# Side-chain substitutions in a nanobody against bacterial holo-[acyl-carrier-protein] synthase

This largely helical site on bacterial holo-[acyl-carrier-protein] synthase mixes aromatic and aliphatic side chains with acidic and basic ones. A binder must cover nonpolar surface without stranding the neighbouring charges away from water. All structures and effects on binding described here are computed, not measured.

Target: MLGCDIIEIERIEKSILKFGDNFLKHILSDNEIVLYNKRGKKAEFAAGRFAAKEAVSKALGTGIGIDYRFTDIEILPNEHGKPYVYLKSQKKENIEISISHSRMNAVAVCIIKEAE

Starting nanobody: QVQLQESGGGLVQAGGSLRLSCTVSGRISSNSVTGWFRQAAGKGREFVAAMGWGSDFSYHTDSVKGRFTISKDSAKNTMYLQMNSLKPEDTAVYYCAHPKKLVFLPSESDYTNWGQGTQVTVSS

Predicted structure:
């Protein structure tokens, strides 16, 4: 299963400026907000997480997040910086995510591997 | 594919109350929001309030904060705008709208699905 999404960082930045923590809490889990703050409160971080969660939702095939809220989809690094996907706090080793940024856009790709 | 229908508009005296409804048909993502906009005669549409379907996200523009309350009934796919302490300045056509992306953004241009609007008139 494959999912992909792209978002303009400026659109995310405008939403953060307008709605503040209300917007961030719609997109990011509490753990991700801690990481967002630690990494300098950058719009590109939030944009990357938004794109990643959209990509996960598309790859799950549940139709646009029907079974999972954005805050139920957590993308947290291990101690070496590798991102792991958690669904409702359960680590999902079969879900792989890659996030990239340009100056203006964030893109994410999600691959869900079937269990053996 | 998403269709919206507003109801509940009308004529009310200043200081009165109205409750607007927006019923959304079609597939609704829990990650999306539905927003209320209003357009006074001769002016552009302005953002009023928004609420998430699967989150506690809600926001009210400053001019209505404390007077208007957005709420939802997810079982009926309906959002409500409770308007209290109405002023003549609140006179407008009220629209509900659904965005292109599942994430709420504040710009009118981010919304592709609009209801037909319901007139609210607040008399002195």
């Amino acid at each position: 299963m494959l999912g992909c999404d792209i978002i303009e960082i400026e659109r995310i930045e405008k939403s953060i400026l307008k709605f503040g923590d209300n917007f961030l809490k719609h997109i990011l889990s509490d753990n991700e907000i801690v990481l967002y703050n630690k990494r300098g409160k950058k719009a590109e971080f939030a944009a990357g997480r938004f794109a990643a969660k959209e990509a996960v939702s598309k790859a799950l095939g549940t139709g646009i997040g029907i079974d999972y809220r954005f805050t139920d989809i957590e993308i947290l690094p291990n101690e070496h910086g590798k991102p792991y996907v958690y669904l409702k706090s359960q680590k999902k080793e079969n879900i792989e995510i890659s996030i990239s940024h340009s100056r203006m856009n964030a893109v994410a790709v999600c691959i869900i591997k079937e269990a053996e | 594919q998403v269709q919206l229908q507003e109801s509940g508009g009308g004529l009310v005296q200043a200081g009165g109350s109205l409750r607007l409804s927006c019923t959304v048909s079609g597939r609704i993502s829990s990650n999306s929001v539905t927003g209320w906009f209003r357009q006074a005669a001769g002016k552009g549409r302005e953002f009023v309030a928004a609420m998430g379907w699967g989150s506690d996200f809600s926001y009210h523009t400053d001019s209505v904060k404390g007077r208007f309350t957005i709420s939802k009934d997810s079982a009926k796919n309906t959002m409500y705008l409770q308007m209290n302490s109405l002023k003549p300045e609140d006179t407008a056509v009220y629209y509900c709208a659904h965005p292109k992306k599942l994430v709420f953004l504040p710009s009118e241009s981010d919304y592709t699905n609009w209801g037909q609007g319901t007139q609210v008139t607040v008399s002195s």

Numbering is sequential along each chain, and residues belong to the binder unless assigned to the target. Each mutant is built on the best design so far, and its substitutions are carried forward only where stated.

## 1. F57P + V103E

With F57P + V103E, the binder is predicted to bind less tightly than the starting design. Originally, F57 in CDR2 contacts target F19, N22, F23 and H26, and V103 in CDR3 meets target F50. The mutant cannot be placed reliably, but losing an aromatic ring and adding a carboxylate may both weaken nonpolar packing.

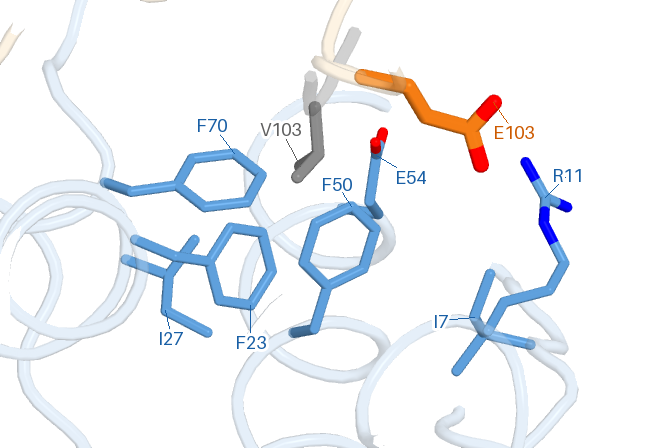
V103E near target F23, F50 and E54, with the old side chain gray, the new one orange and target residues blue. The close-ups each come from a single predicted structure, whose polar contacts are dashed; only those that persist from model to model count as bonds in the text.

## 2. R27N + S29L

Engineered into the starting design, R27N + S29L loosens predicted binding. In CDR1, R27 rests against target I66, while S29 has no stable partner. The shorter asparagine may lose that contact, although the mutant's pose is uncertain.

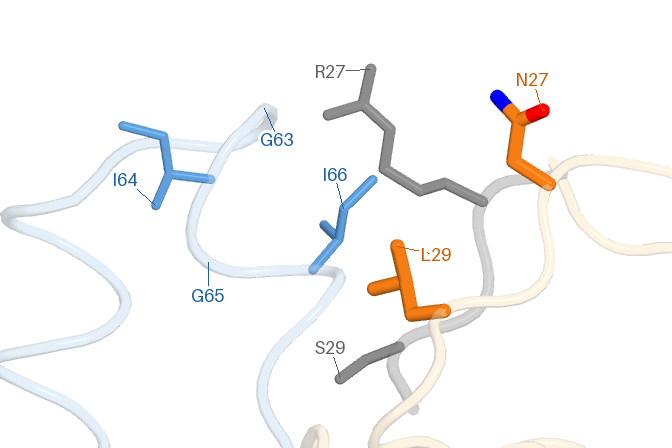
R27N + S29L near target I64, G65 and I66.

## 3. Y59L + L102I

The Y59L + L102I variant is expected to bind about as strongly as the starting design and is not retained. In a shifted pose, residue 59 keeps target F19 and trades target K18 for N22. The backbones of I102 and V103 gain hydrogen bonds to target E54, perhaps offsetting those N31 loses to target H26 and F70.

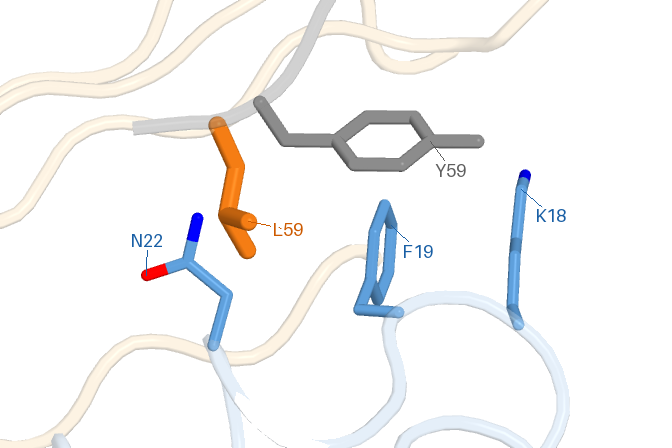
Y59L beside target K18, F19 and N22.

## 4. S58G + D110N

S58G + D110N is predicted to render the binder far less potent at binding. S58 only grazes target N22, whereas D110 forms a salt bridge with target R11. No dependable pose emerges, but neutral asparagine cannot preserve the ion pair, and glycine may also loosen CDR2.

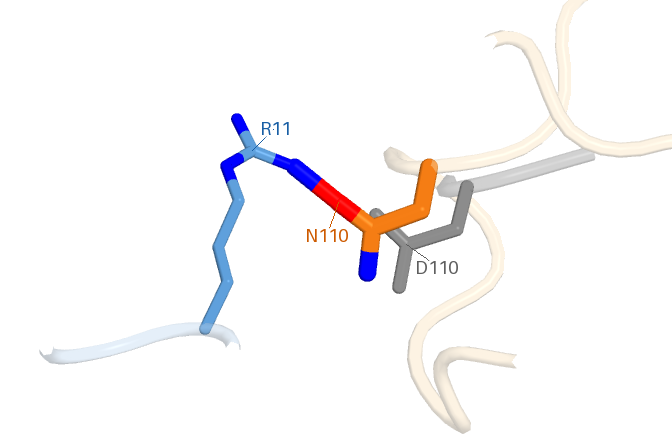
D110N beside target R11.

## 5. F57R + Y59N

Introducing F57R + Y59N gives a large decline in computed binding. The two original rings together cover target K18, F19, N22, F23 and H26. Polar replacements probably suit this partly aromatic patch poorly, though their contacts remain unresolved.

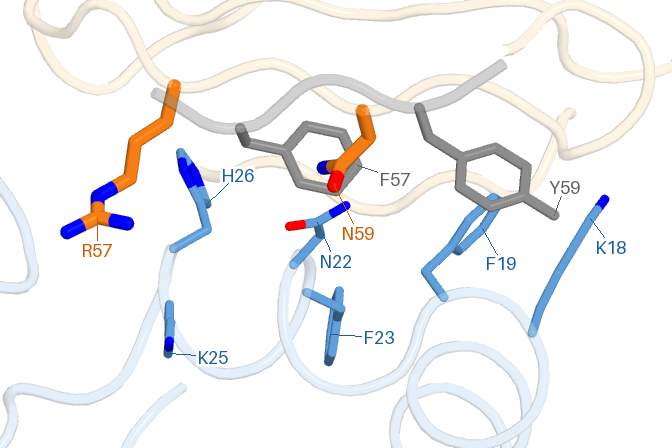
F57R + Y59N near target F19, F23 and H26.

## 6. S29K + S30I

If S29K + S30I is made, binding is expected to be better, and both substitutions are carried forward. S30 only skims the target's I66–R69 loop, whereas I30 packs against target D67 and R69. K29 merely brushes target D67, and V103 gains target I12. Added bulk at position 30 is a plausible cause, though not isolated here.

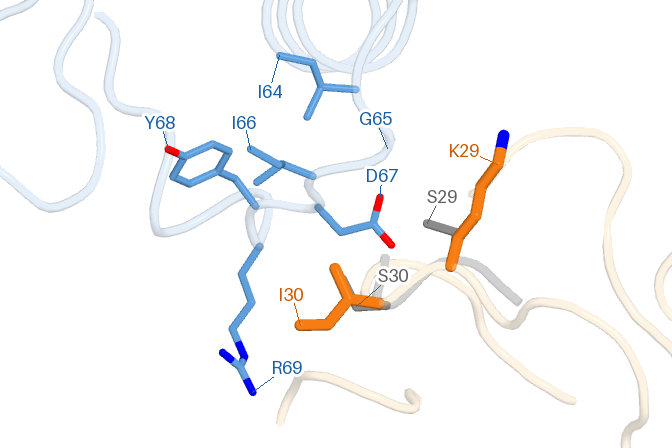
S29K + S30I along the target loop from I64 to R69.

## 7. V33K + G54R

With V33K + G54R, the binder is predicted to bind far less tightly than the best design so far. V33 lightly contacts target H26, and the G54 backbone hydrogen-bonds to target R69. Long cationic side chains could crowd this region or repel that arginine, but no reliable pose confirms this.

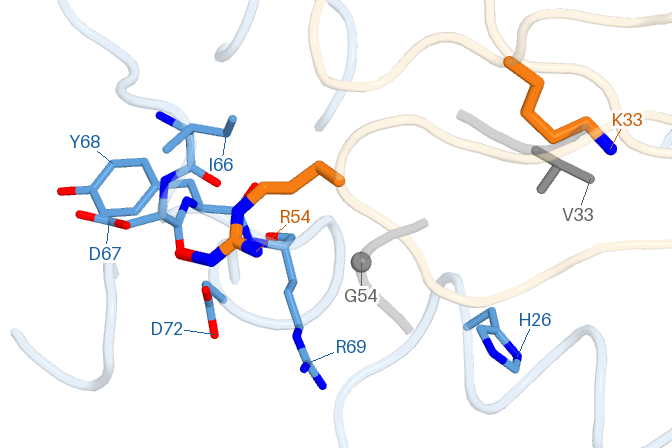
V33K + G54R near target H26 and R69.

## 8. N31F + F57L

Engineered into the best design so far, N31F + F57L greatly loosens modelled binding. N31 hydrogen-bonds to target H26 and the backbone of target Y68 and F70; F31 packs broadly but makes none of these bonds. L57 retains only target H26, and the pose shifts, with I30 losing its loop contacts. The new packing apparently cannot repay these losses.

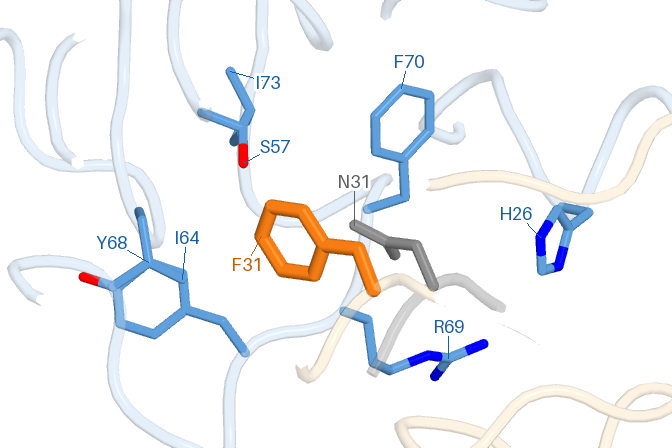
N31F among target S57, Y68, R69 and F70.

## 9. N31H + P106K

The N31H + P106K variant is expected to bind much less strongly, and its placement is uncertain. Histidine may fail to reproduce the hydrogen bonds of N31, while lysine replaces a rigid proline lying against target F19 with a flexible, charged chain.

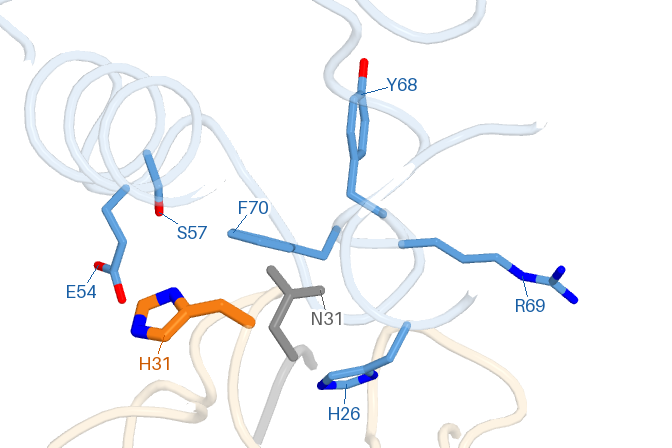
N31H near target H26, Y68 and F70.

## 10. I30S + F104Y

I30S + F104Y is predicted to make the binder far less potent. S30 exchanges packing against target D67 and R69 for contact with target I66 and hydrogen bonds to the loop backbone, while N31 loses its own bonds there. Y104 keeps a backbone hydrogen bond to target S15 but leaves target F19 for K14. Either loss of packing could contribute.

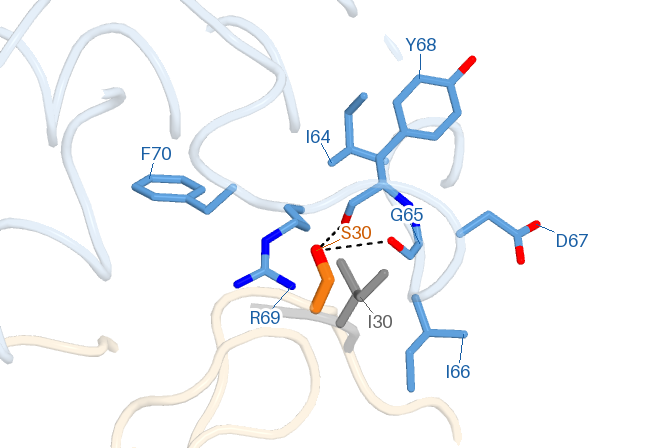
I30S beside the target loop from I64 to F70.

## 11. L105G + P106L

Introducing L105G + P106L brings a decline in predicted binding. Glycine gives up the contact of L105 with target R11, while L106 keeps target F19 and adds target K18. Both substitutions may also make CDR3 more flexible and costlier to order.

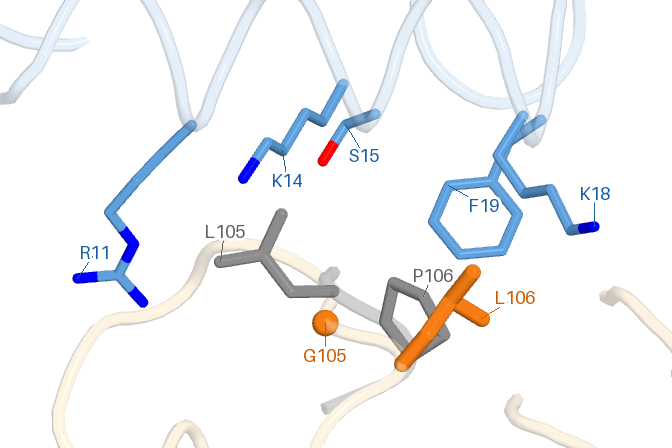
L105G + P106L near target R11, K18 and F19.

## 12. Y59I + V103Y

If Y59I + V103Y is made, binding is expected to be far better, and this becomes the best design so far. V103 touches target I12, F23 and F50; in a shifted pose, Y103 spans target H26, I27, F50, E54 and F70. I59 keeps target F19 and swaps target K18 for F23. The L102 and F104 backbones gain hydrogen bonds to target E54 and H26, respectively. Together, the substitutions seem to fill the aromatic surface better, despite N31 and S55 losing bonds to target H26.

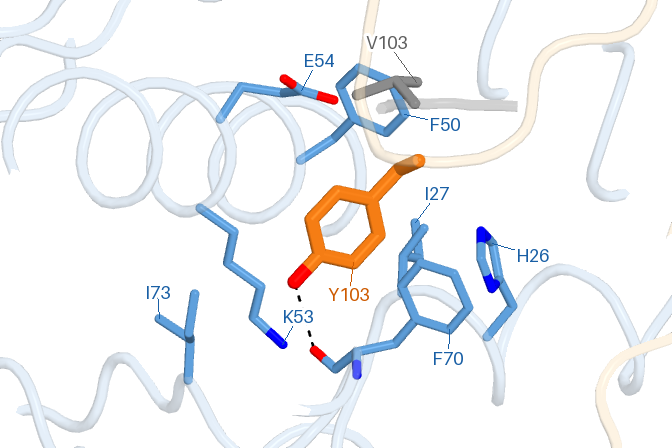
V103Y among target H26, F50, E54 and F70, with the old binder laid onto the new pose.

## 13. N31F + Y103R

With N31F + Y103R, the binder is predicted to bind far less tightly. R103 gains a salt bridge to target E54 and a hydrogen bond to target S57, but loses target I27 and F70. F31 again forfeits hydrogen bonds to the target backbone. The ion pair apparently cannot compensate, although neither substitution can be blamed alone.

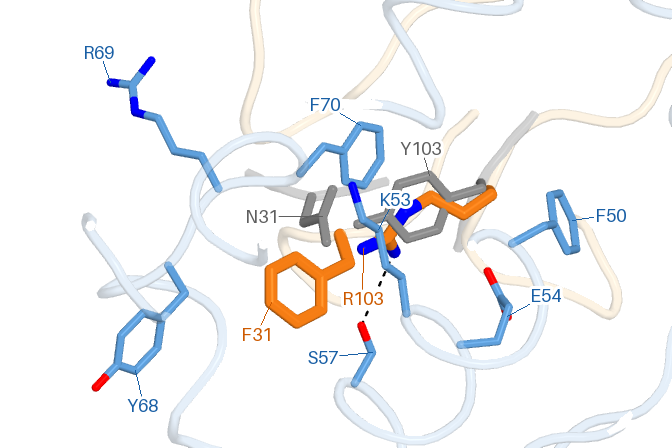
N31F + Y103R near target E54, S57 and F70.

## 14. K29Y + L102F

Engineered into the best design so far, K29Y + L102F tightens modelled binding, and both are retained. F102 preserves leucine's packing and backbone hydrogen bond with target E54 and extends to target S57 and K58. Y29 replaces an unengaged lysine but only grazes target G61. The broader reach of F102 plausibly outweighs the loss of N31's bonds to target Y68 and F70.

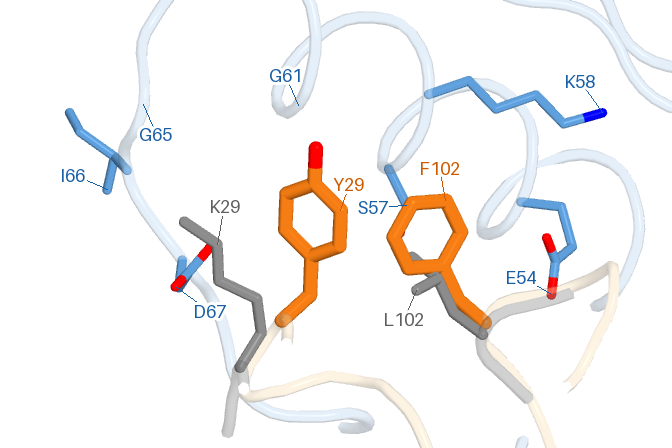
K29Y + L102F near target E54, S57, K58 and G61.

## 15. S32L + F57Q

The S32L + F57Q variant is expected to bind much less strongly. F57 lies against target H26 and F70, whereas Q57 reaches only target K25. L32 loses serine's marginal contact with target F70, and V33 also leaves that ring. Reduced aromatic packing is a likely explanation.

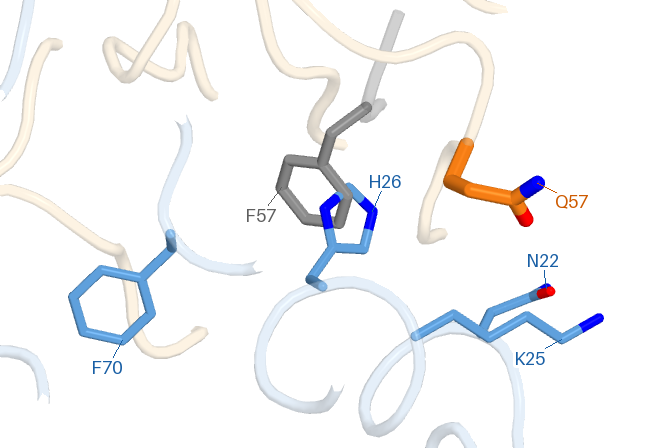
F57Q near target K25, H26 and F70.

## 16. I30V + G54I

I30V + G54I is predicted to leave the binder far less potent. The shorter V30 loses target D67 and Y68 and scarcely reaches target I66. I54 packs more fully than glycine against target R69, but its branched side chain may strain CDR2, where I59 loses target F23.

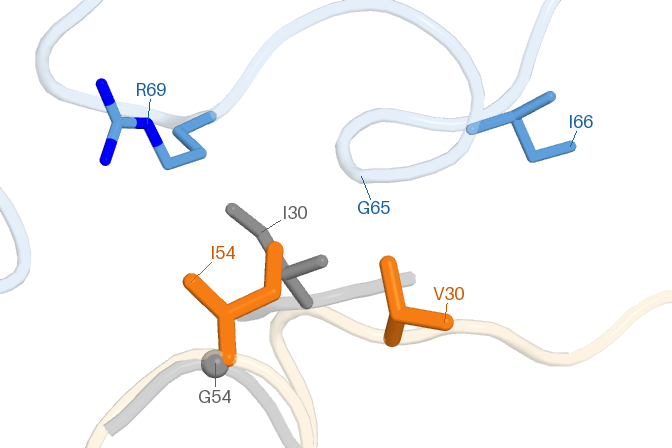
I30V + G54I near target I66 and R69, with the old binder laid onto the new pose.

## 17. F57S + K101S

Introducing F57S + K101S produces a steep decline in computed binding. K101 forms a salt bridge with target D5, hydrogen-bonds to the backbone of target I6 and lies along target F50 and E54; S101 holds none of these. In the shifted pose, binder S57 bonds to the backbone of target N22 instead of covering target H26 and F70. Both serines seem too short to replace the lost contacts.

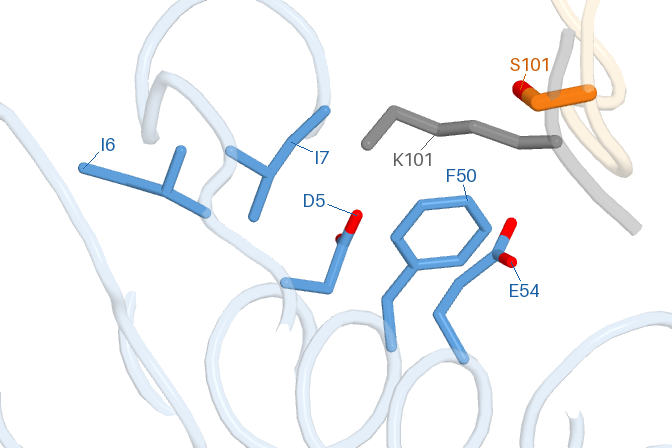
K101S near target D5, I6, F50 and E54.

## 18. F102Y + F104V

If F102Y + F104V is made, binding is expected to be far poorer. The pose shifts, and Y102 leaves target E54, S57 and K58 for F70. F104 covers target F19, F23 and H26, whereas V104 only brushes target F23. The added hydroxyl, the missing ring or both may unseat CDR3.

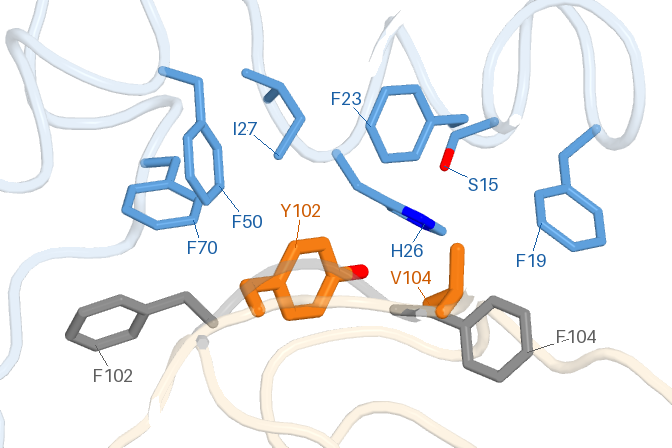
F102Y + F104V near target F19, F23, H26 and F70, with the old binder laid onto the new pose.

## Final design and preferences of the site

The best design overall is mutant 14, which carries S29Y + S30I + Y59I + L102F + V103Y and is predicted to bind far more tightly than the starting nanobody.

Final sequence: QVQLQESGGGLVQAGGSLRLSCTVSGRIYINSVTGWFRQAAGKGREFVAAMGWGSDFSIHTDSVKGRFTISKDSAKNTMYLQMNSLKPEDTAVYYCAHPKKFYFLPSESDYTNWGQGTQVTVSS

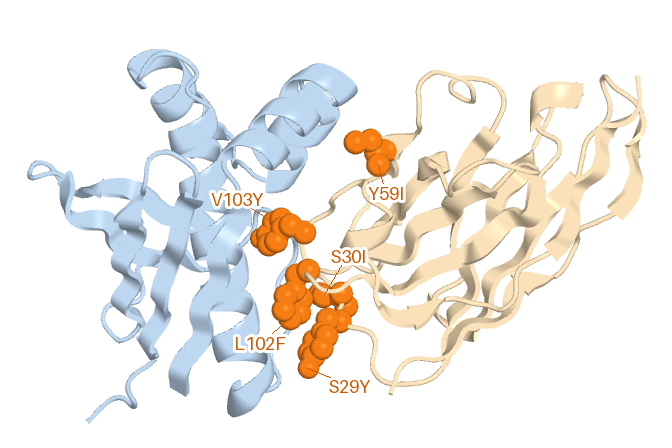
The final complex, with the target pale blue, the binder pale orange and side chains that differ from the start as orange spheres.

The predictions favor an aromatic CDR3 core: F102 along target E54, S57 and K58, Y103 against target I27, F50 and F70, and F104 over target F19, F23 and H26. Aromatic F57 and aliphatic I59 extend this packing, while I30 and the small, polar N31 engage the target's D67–F70 loop. Charges are favored where they have partners, K101 with target D5 and D110 with target R11.

Because substitutions come in pairs, individual preferences remain inferences. The predictions argue against shrinking I30, removing the rings at binder positions 57 and 104, placing bulky side chains at 31 or 54, and neutralizing either salt bridge.